# Antibody replacements against a P-II family nitrogen regulator

The target was a P-II family nitrogen regulator from Kiloniella laminariae, or possibly one domain of it. The site lay mainly on helices, where hydrophobic side chains were bordered by polar and charged ones, and extended into nearby loops.

Target sequence: MSDKKQPKLVVIITESVIETTLLTDLEVLGVKGFTISDVRGRGHRGTRAGEWGIDGNIRIEIVCGESLSDQILAFLEQKYYDNYAMITYCSDVSVIRPEKFLG

Starting antibody Fv: VH: QVQLQESGPGLVKPSETLSLTCTVSGGSMSLYLWSWIRQPPGKGLEWIGYINSQGTAYYNPSLRSRVTISVDTSKNQFSLKLSSVTAADTAVYYCARINLLYIGSPGVIDIWGQGTMVTVSS VL: DIQMTQSPSSLSASVGDRVTITCQASQDIERYLNWYQQKPGKAPKLLIYDASKLETGVPSRFSGSGSGTDFTFTISSLQPEDIATYYCQQMYGTEITFGLGTKVDIK

Structure prediction before any mutation:
């Protein structure tokens, strides 16, 4: 399906220790650009044994089309959500020159 | 269960283009990578390239100038074109699935087709 | 490019012997190495992923170890059905490289 009408912002907040594997997965799924920042925070799952402290987290931001955003979310649920501390959400965004991001 | 089947001509003339299709049955192409791998007679495995369902492809650098991999999700198929072939391109060609869902691993080739022999000869 | 040096190229052993095959990567590939078995006339089959994890249904006599650049594949007690060629394969990043293979025979 075409995702050329509505750019999406996918935000992933997760453990920094998985950065290398996660970025490789995203690249081979078709993600062409992203922004990463180091972040601090505490989530509801921060009480899981040893997995999610305040430090050692990253935030990844991806602007892409709807089809790729759906694939990213489905992939993260299948591979990462049960195995790592992770929050992912998606929102509609307006961007300059949206065709650059819609594939 | 997912199965992969190669199809295409078994004989290709030198300097022409080798063209193969892999048909995927029993599953979706999304969230996987779809790869071509070849094996010359009596020799080892050589990765040719893979493509995702969005059309993004990665190729073996040694073959990149001659290789195009394409995907058609509406037919559940992906294809290989290898141009300007020589006798060195004679091999069994496999299509394969790379599964990204193995924990702690970027990708694992978990399903292979049966392979198809392609001979380059005048 | 990451090169994989697999040794030996071939070996013969008796039923029940311990068999060891090695792969050396030209750079640190962490644990991103898989092992495949290919019986004559057949497509390869995954045995071990992530250097040391057994694929479902693979007999426990197969094992793998290593990280970084040096990896080892072991058959603890060789069986007649293990006659095959074995390949290591890396996917560190987006490119895939196979070792040249090790042909295992029974003497």
């Amino acid at each position: 399906m075409s995702d050329k009408k509505q750019p999406k912002l996918v935000v992933i907040i997760t453990e920094s220790v998985i950065e290398t594997t996660l970025l490789t997965d995203l690249e081979v799924l078709g993600v062409k650009g992203f922004t990463i920042s180091d972040v601090r925070g505490r989530g509801h799952r921060g009480t899981r044994a040893g997995e999610w402290g305040i430090d050692g987290n990253i935030r990844i931001e991806i602007v892409c089309g709807e089809s790729l955003s759906d694939q990213i979310l489905a992939f993260l649920e299948q591979k990462y959500y049960d195995n790592y501390a992770m929050i992912t959400y998606c929102s509609d965004v307006s961007v300059i020159r949206p065709e650059k991001f819609l594939g | 269960q997912v199965q992969l089947q190669e199809s295409g001509p078994g004989l290709v003339k030198p300097s022409e283009t080798l063209s193969l299709t892999c048909t995927v049955s029993g599953g979706s192409m999304s969230l996987y990578l779809w790869s071509w791998i070849r094996q010359p007679p009596g020799k080892g495995l050589e990765w040719i390239g893979y493509i995702n369902s969005q059309g993004t492809a990665y190729y073996n650098p040694s073959l990149r100038s001659r290789v195009t991999i394409s995907v058609d999700t509406s037919k559940n198929q992906f294809s290989l074109k290898l141009s300007s072939v020589t006798a060195a391109d004679t091999a069994v060609y496999y299509c394969a699935r790379i599964n990204l869902l193995y924990i702690g691993s970027p990708g694992v080739i978990d399903i292979w087709g049966q392979g198809t022999m392609v001979t380059v000869s005048s | 490019d990451i090169q994989m040096t697999q040794s030996p190229s071939s070996l013969s052993a008796s039923v029940g012997d311990r068999v060891t095959i090695t792969c050396q990567a030209s750079q640190d590939i962490e644990r991103y190495l898989n092992w495949y078995q290919q019986k004559p006339g057949k497509a390869p089959k995954l045995l071990i992923y992530d250097a040391s994890k057994l694929e479902t249904g693979v007999p426990s006599r197969f094992s793998g170890s290593g990280s970084g650049t040096d990896f080892t594949f072991t058959i603890s007690s060789l069986q007649p059905e293990d006659i095959a060629t074995y390949y290591c394969q890396q996917m560190y990043g987006t490119e895939i490289t196979f070792g040249l293979g090790t042909k295992v025979d029974i003497k």

All structures and outcomes were computed rather than measured, so every effect on binding is a prediction. Numbering is sequential along each chain. Each mutant was compared with the parent, the best design up to that point.

## 1. Heavy-chain L33->K and light-chain T94->S

Heavy-chain L33->K with light-chain T94->S was predicted to impair binding severely. The CDR-H1 leucine had rested against target V28, and the CDR-L3 threonine against target E27 and V28. The mutant could not be placed reliably on the target. A charge beside the hydrophobic valine may have been costly, though the two effects were not separated.

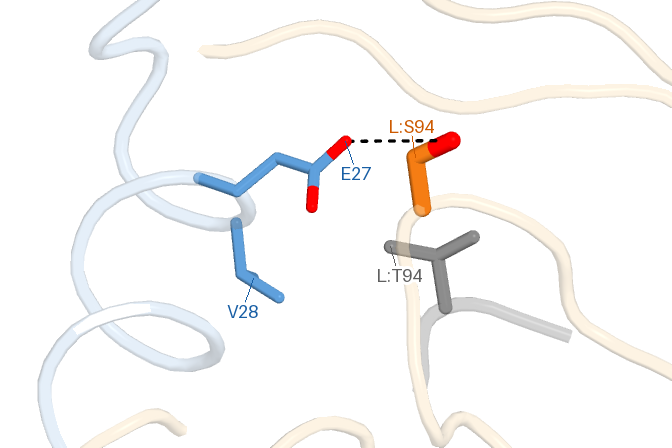
Light-chain T94->S is shown by target E27 and V28, with the old side chain gray, the new one orange and target residues blue. In every panel, a dashed line is a polar contact in that particular model; the text counts only contacts that most of the models share.

## 2. Heavy-chain Y58->D and L100->F

Predicted binding was weaker with heavy-chain Y58->D and L100->F. In CDR-H2, aspartate lost the tyrosine's hydrogen bond to the target E27 backbone. In CDR-H3, phenylalanine kept the leucine's contacts with target V28, L29, F75 and K79 and added D25. Heavy-chain Y50 and light-chain T94 both left target V28, suggesting poorer coverage of that valine.

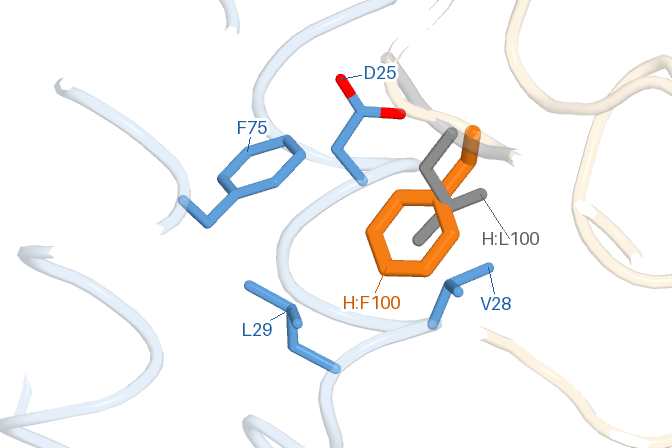
Heavy-chain L100->F is shown with target D25, V28, L29 and F75.

## 3. Heavy-chain Y50->F and N52->D

The CDR-H2 pair heavy-chain Y50->F and N52->D underperformed badly in silico. The tyrosine had touched target V28, while the asparagine had hydrogen-bonded to the backbone of target V28 and L29. No dependable complex emerged. Aspartate lacks asparagine's hydrogen-bond donor and may have suited that backbone poorly.

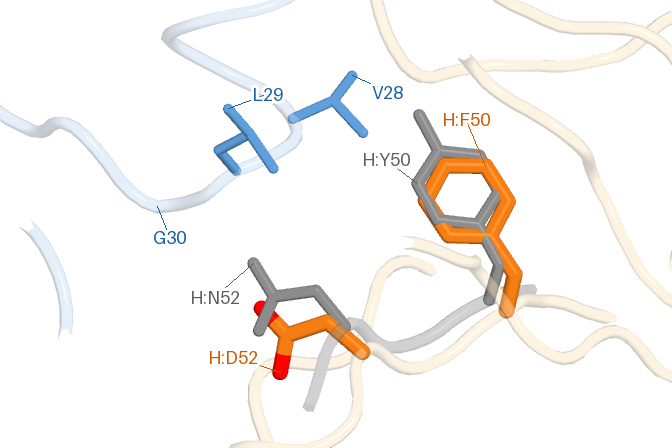
Heavy-chain N52->D and Y50->F appear beside target V28, L29 and G30.

## 4. Heavy-chain P106->K and light-chain Y32->F

Heavy-chain P106->K with light-chain Y32->F was predicted to boost binding, and this mutant became the parent. The CDR-H3 proline had only grazed the target, whereas lysine lay along target T20, T21 and T24 and hydrogen-bonded to T24. The CDR-L1 phenylalanine gave up the tyrosine's hydrogen bond to target T21. Lysine's reach plausibly outweighed that loss, but neither replacement was tried alone.

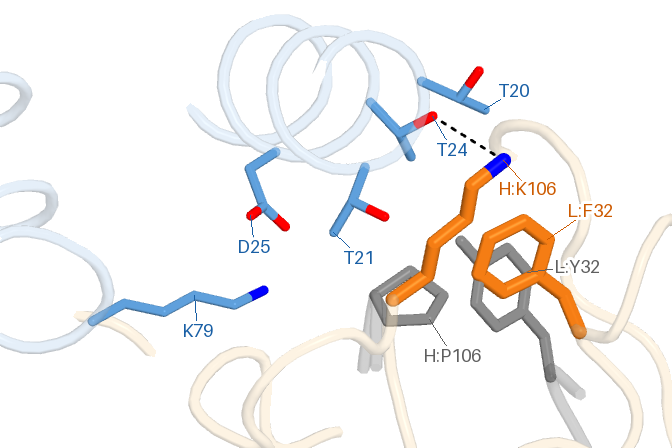
Heavy-chain P106->K and light-chain Y32->F are shown with target T20, T21, T24, D25 and K79.

## 5. Heavy-chain N52->D

On its own, heavy-chain N52->D was predicted to diminish binding. The side chain traded a hydrogen bond to the target V28 backbone for one to target Q71. The new bond apparently did not repay the cost of a negative charge beside the hydrophobic patch.

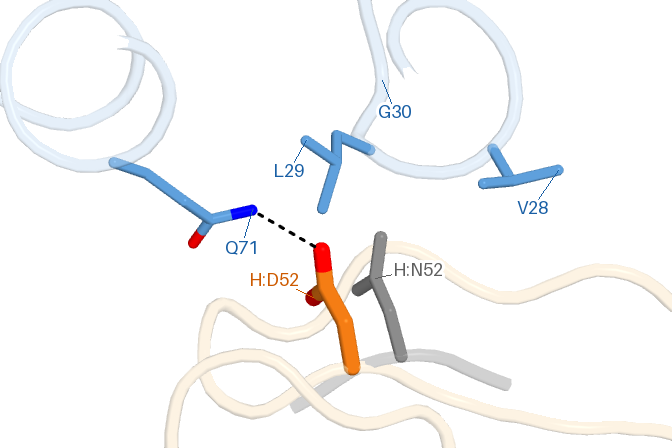
Heavy-chain N52->D appears with target V28, L29, G30 and Q71.

## 6. Heavy-chain L33->M

The heavy-chain L33->M mutant was predicted to bind worse. Methionine met target V28 as leucine had, and heavy-chain L31 gained contact with target A74 and Q78, so the contacts did not explain the decline. A longer, more flexible side chain may have fitted less well.

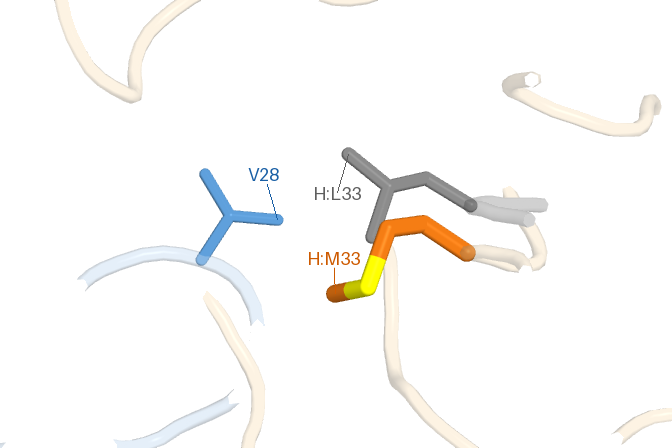
Heavy-chain L33->M is shown beside target V28.

## 7. Heavy-chain N52->F

Heavy-chain N52->F left predicted binding about the same, and the parent was retained. The hydrogen bond to the target V28 backbone disappeared, while the ring settled against target L29 and Q71. Packing seemingly compensated for the bond, which suggested that aspartate's drawback had been partly its charge.

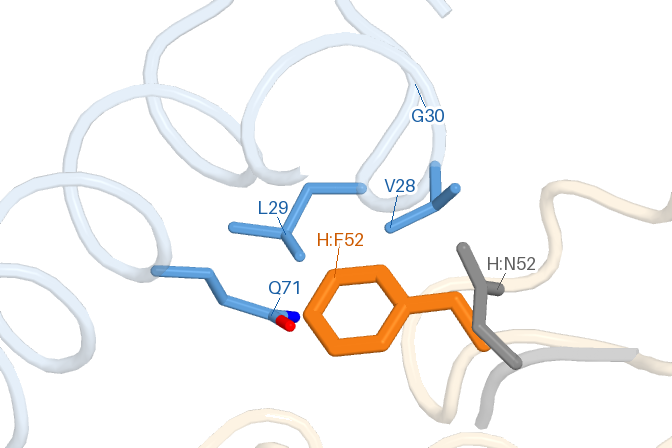
Heavy-chain N52->F is drawn with target V28, L29, G30 and Q71.

## 8. Heavy-chain N52->E and L101->F

With heavy-chain N52->E and L101->F, predicted binding was much weaker. The antibody docked differently, and glutamate found no lasting partner in place of target V28. The CDR-H3 phenylalanine touched target L29, Q71 and A74 as well as the leucine's partners, F75 and Q78. Either the acid or the larger ring could have displaced the antibody.

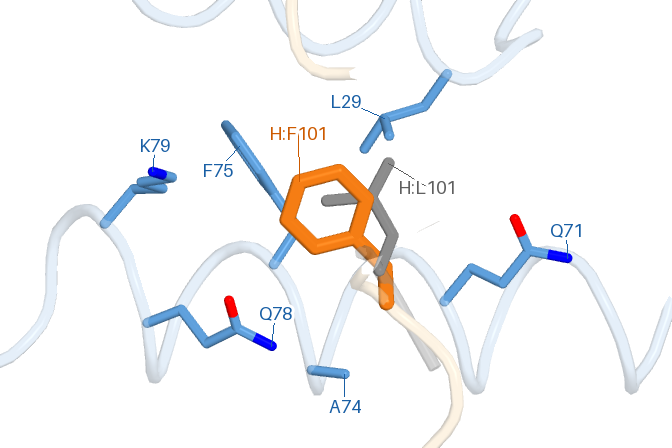
Heavy-chain L101->F is shown with target L29, Q71, A74, F75, Q78 and K79, the old binder superimposed on the new pose.

## 9. Heavy-chain Y58->N and L100->W

Heavy-chain Y58->N plus L100->W underperformed in silico. Asparagine lost the bond to the target E27 backbone and only brushed V28. Tryptophan added target D25 and L29 to the leucine's contacts, and heavy-chain K106 formed a salt bridge with target D25. These gains may have been outweighed by losing the tyrosine, or contacts such as heavy-chain L31 with target F75.

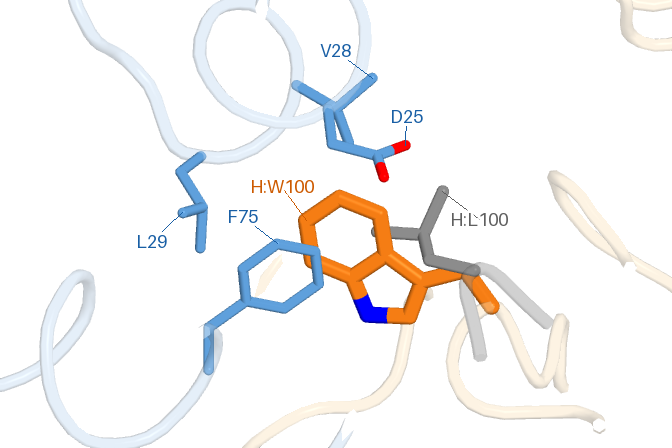
Heavy-chain L100->W appears with target D25, V28, L29 and F75.

## 10. Heavy-chain L31->I and L100->P

Combining heavy-chain L31->I and L100->P was predicted to impair binding. The CDR-H1 isoleucine kept target F75 and added A74. Proline held on to target F75 and K79 but lost V28, as did heavy-chain Y50, while heavy-chain K106 slipped off target T20 and T21. Proline's short, rigid ring may have altered how CDR-H3 sat.

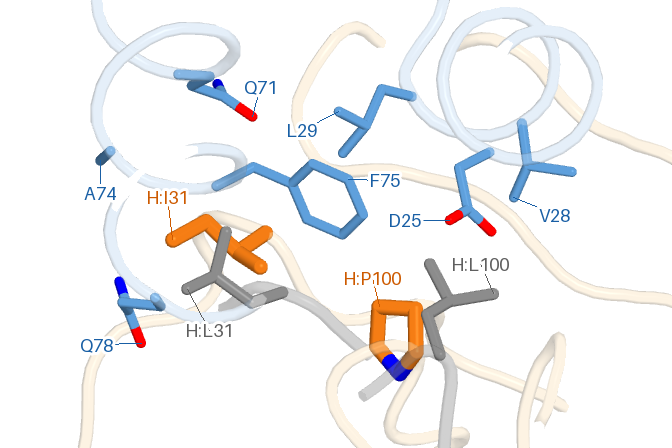
Heavy-chain L31->I and L100->P are shown with target V28, L29, A74, F75 and nearby residues.

## 11. Heavy-chain T56->Y

Predicted binding was essentially unchanged by heavy-chain T56->Y, which was not kept. The CDR-H2 threonine had skimmed target G30 and K32, and tyrosine lay against both. Extra contact at this edge of the site appeared to be worth little.

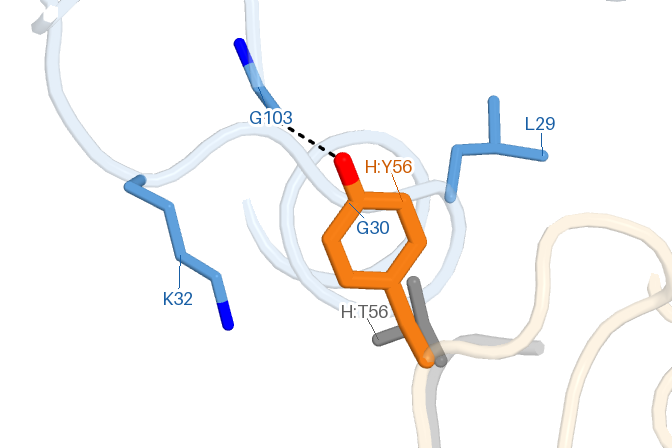
Heavy-chain T56->Y is drawn with target residues L29, G30, K32 and G103.

## 12. Heavy-chain Y58->R and light-chain T94->W

The mutant carrying heavy-chain Y58->R and light-chain T94->W was predicted to bind worse. Tyrosine had bonded to the target E27 backbone and threonine had touched target E27 and V28, but neither new residue held a stable contact. Heavy-chain Y50 also lost target V28. This corner may have had no room for such large side chains.

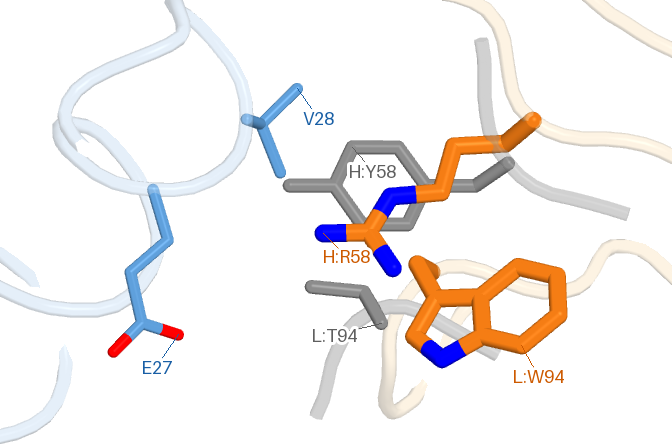
Light-chain T94->W and heavy-chain Y58->R appear beside target E27 and V28.

## 13. Heavy-chain Y102->T and G104->F

In CDR-H3, heavy-chain Y102->T and G104->F were predicted to diminish binding sharply. Threonine, like tyrosine, scarcely reached target K79. Phenylalanine leaned on target Y84, which glycine had only grazed, but heavy-chain I103 lost target K79. These modest shifts did not explain so large a drop, which may have reflected strain in the loop.

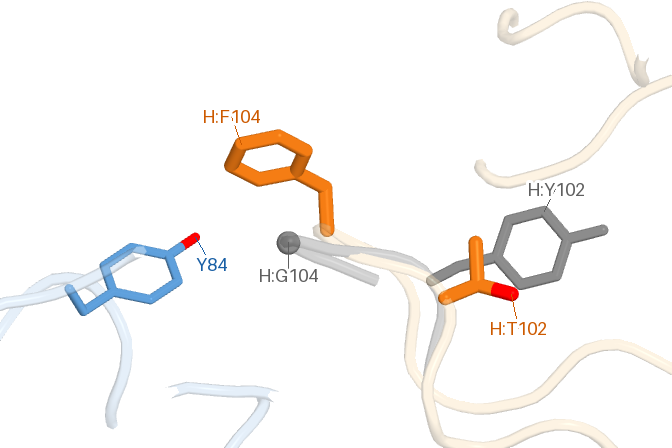
Heavy-chain G104->F and Y102->T are shown with target Y84.

## 14. Heavy-chain T56->A and G104->R

Heavy-chain T56->A with G104->R gave weaker predicted binding. Alanine lost the threonine's faint contact with target G30 and K32. Arginine rested on target Y84, while heavy-chain K106 left target T20. Both mutants lacking this glycine fared poorly, hinting that the loop needed its small size or flexibility, although each carried a second replacement.

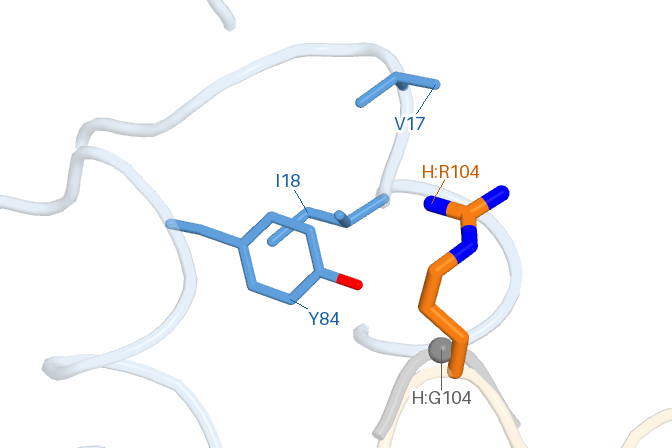
Heavy-chain G104->R appears with target V17, I18 and Y84.

## 15. Heavy-chain L100->I

Heavy-chain L100->I was predicted to improve binding and was carried into the new parent. Like leucine, isoleucine sat against target V28 and F75, with its backbone hydrogen-bonded to target K79. The unchanged contacts offered no explanation. Branching nearer the backbone may have steadied the loop or filled the hydrophobic patch more snugly.

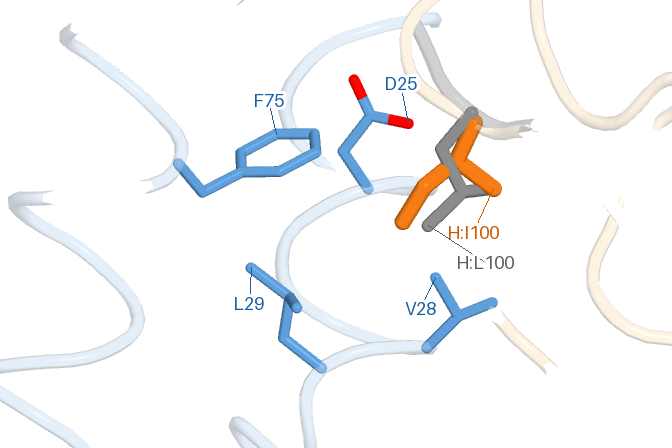
Heavy-chain L100->I is drawn with target D25, V28, L29 and F75.

## 16. Heavy-chain L33->V

Heavy-chain L33->V performed about as well as the parent in silico and was not adopted. Valine still reached target V28, and heavy-chain I100 picked up target L29. Leucine's full length seemed unnecessary here.

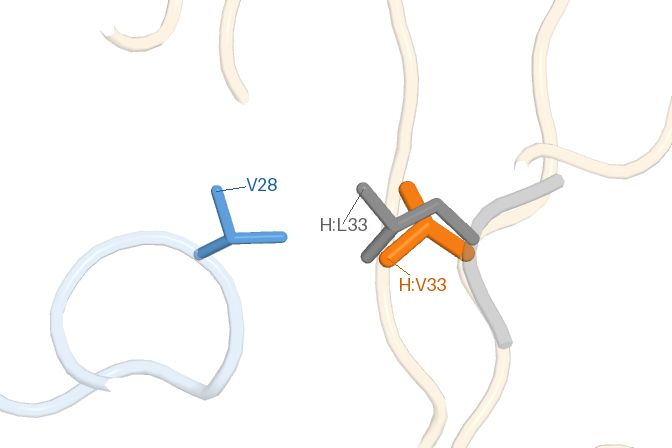
Heavy-chain L33->V is shown beside target V28.

## 17. Heavy-chain L33->A and Y58->F

Heavy-chain L33->A with Y58->F outperformed the parent in silico, and both replacements were kept. Alanine largely withdrew from target V28, while phenylalanine exchanged the tyrosine's bond to the target E27 backbone for packing against V28. Heavy-chain Q54, I100 and Y102 gained contacts with target L68, L29 and K79 respectively, although heavy-chain I103 lost target K79 and Y84. The smaller residue and less polar ring may together have seated the loops better, but their contributions were not separated.

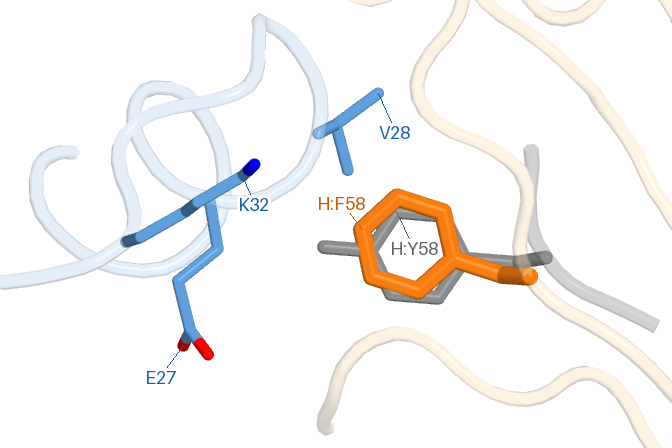
Heavy-chain Y58->F appears with target E27, V28 and K32.

## The final design

Mutant 17 was the best overall, with far stronger predicted binding than the starting antibody and a confidently modelled interface. It carried heavy-chain L33->A, Y58->F, L100->I and P106->K, plus light-chain Y32->F.

Final sequence: VH: QVQLQESGPGLVKPSETLSLTCTVSGGSMSLYAWSWIRQPPGKGLEWIGYINSQGTAFYNPSLRSRVTISVDTSKNQFSLKLSSVTAADTAVYYCARINILYIGSKGVIDIWGQGTMVTVSS VL: DIQMTQSPSSLSASVGDRVTITCQASQDIERFLNWYQQKPGKAPKLLIYDASKLETGVPSRFSGSGSGTDFTFTISSLQPEDIATYYCQQMYGTEITFGLGTKVDIK

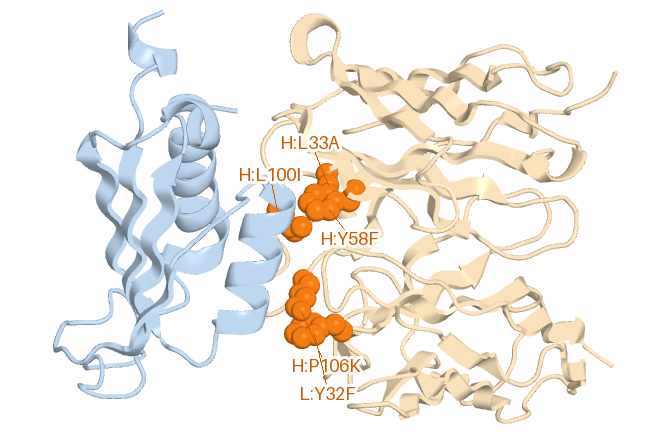
The whole final complex is shown with the target pale blue, the binder pale orange and side chains that differ from the start as orange spheres.

## What this target wants from a binder

The predictions favored uncharged, mostly hydrophobic cover over target V28, L29 and F75, supplied by heavy-chain L31, Y50, F58, I100 and L101. Isoleucine at heavy-chain 100 was the only replacement shown to help on its own. Heavy-chain 33 tolerated a shorter nonpolar residue, and did best as alanine paired with phenylalanine at heavy-chain 58.

Around that patch, the models favored polar contacts: heavy-chain N52 with the target V28 and L29 backbone, heavy-chain S53 and Q54 with target Q71 and S67, and the CDR-H3 backbone with target K79 and Y84. A long hydrogen-bond donor, heavy-chain K106, suited target T20, T21 and T24 when accompanied by light-chain F32.

The predictions argued against an acid at heavy-chain 52 and methionine at heavy-chain 33. With less certainty, because the replacements came in pairs, they also disfavored lysine at heavy-chain 33, loss of the ring at heavy-chain 58, aromatics or proline at heavy-chain 100, and bulky residues in place of heavy-chain G104 or light-chain T94. Larger side chains often touched more of the target without improving predicted binding.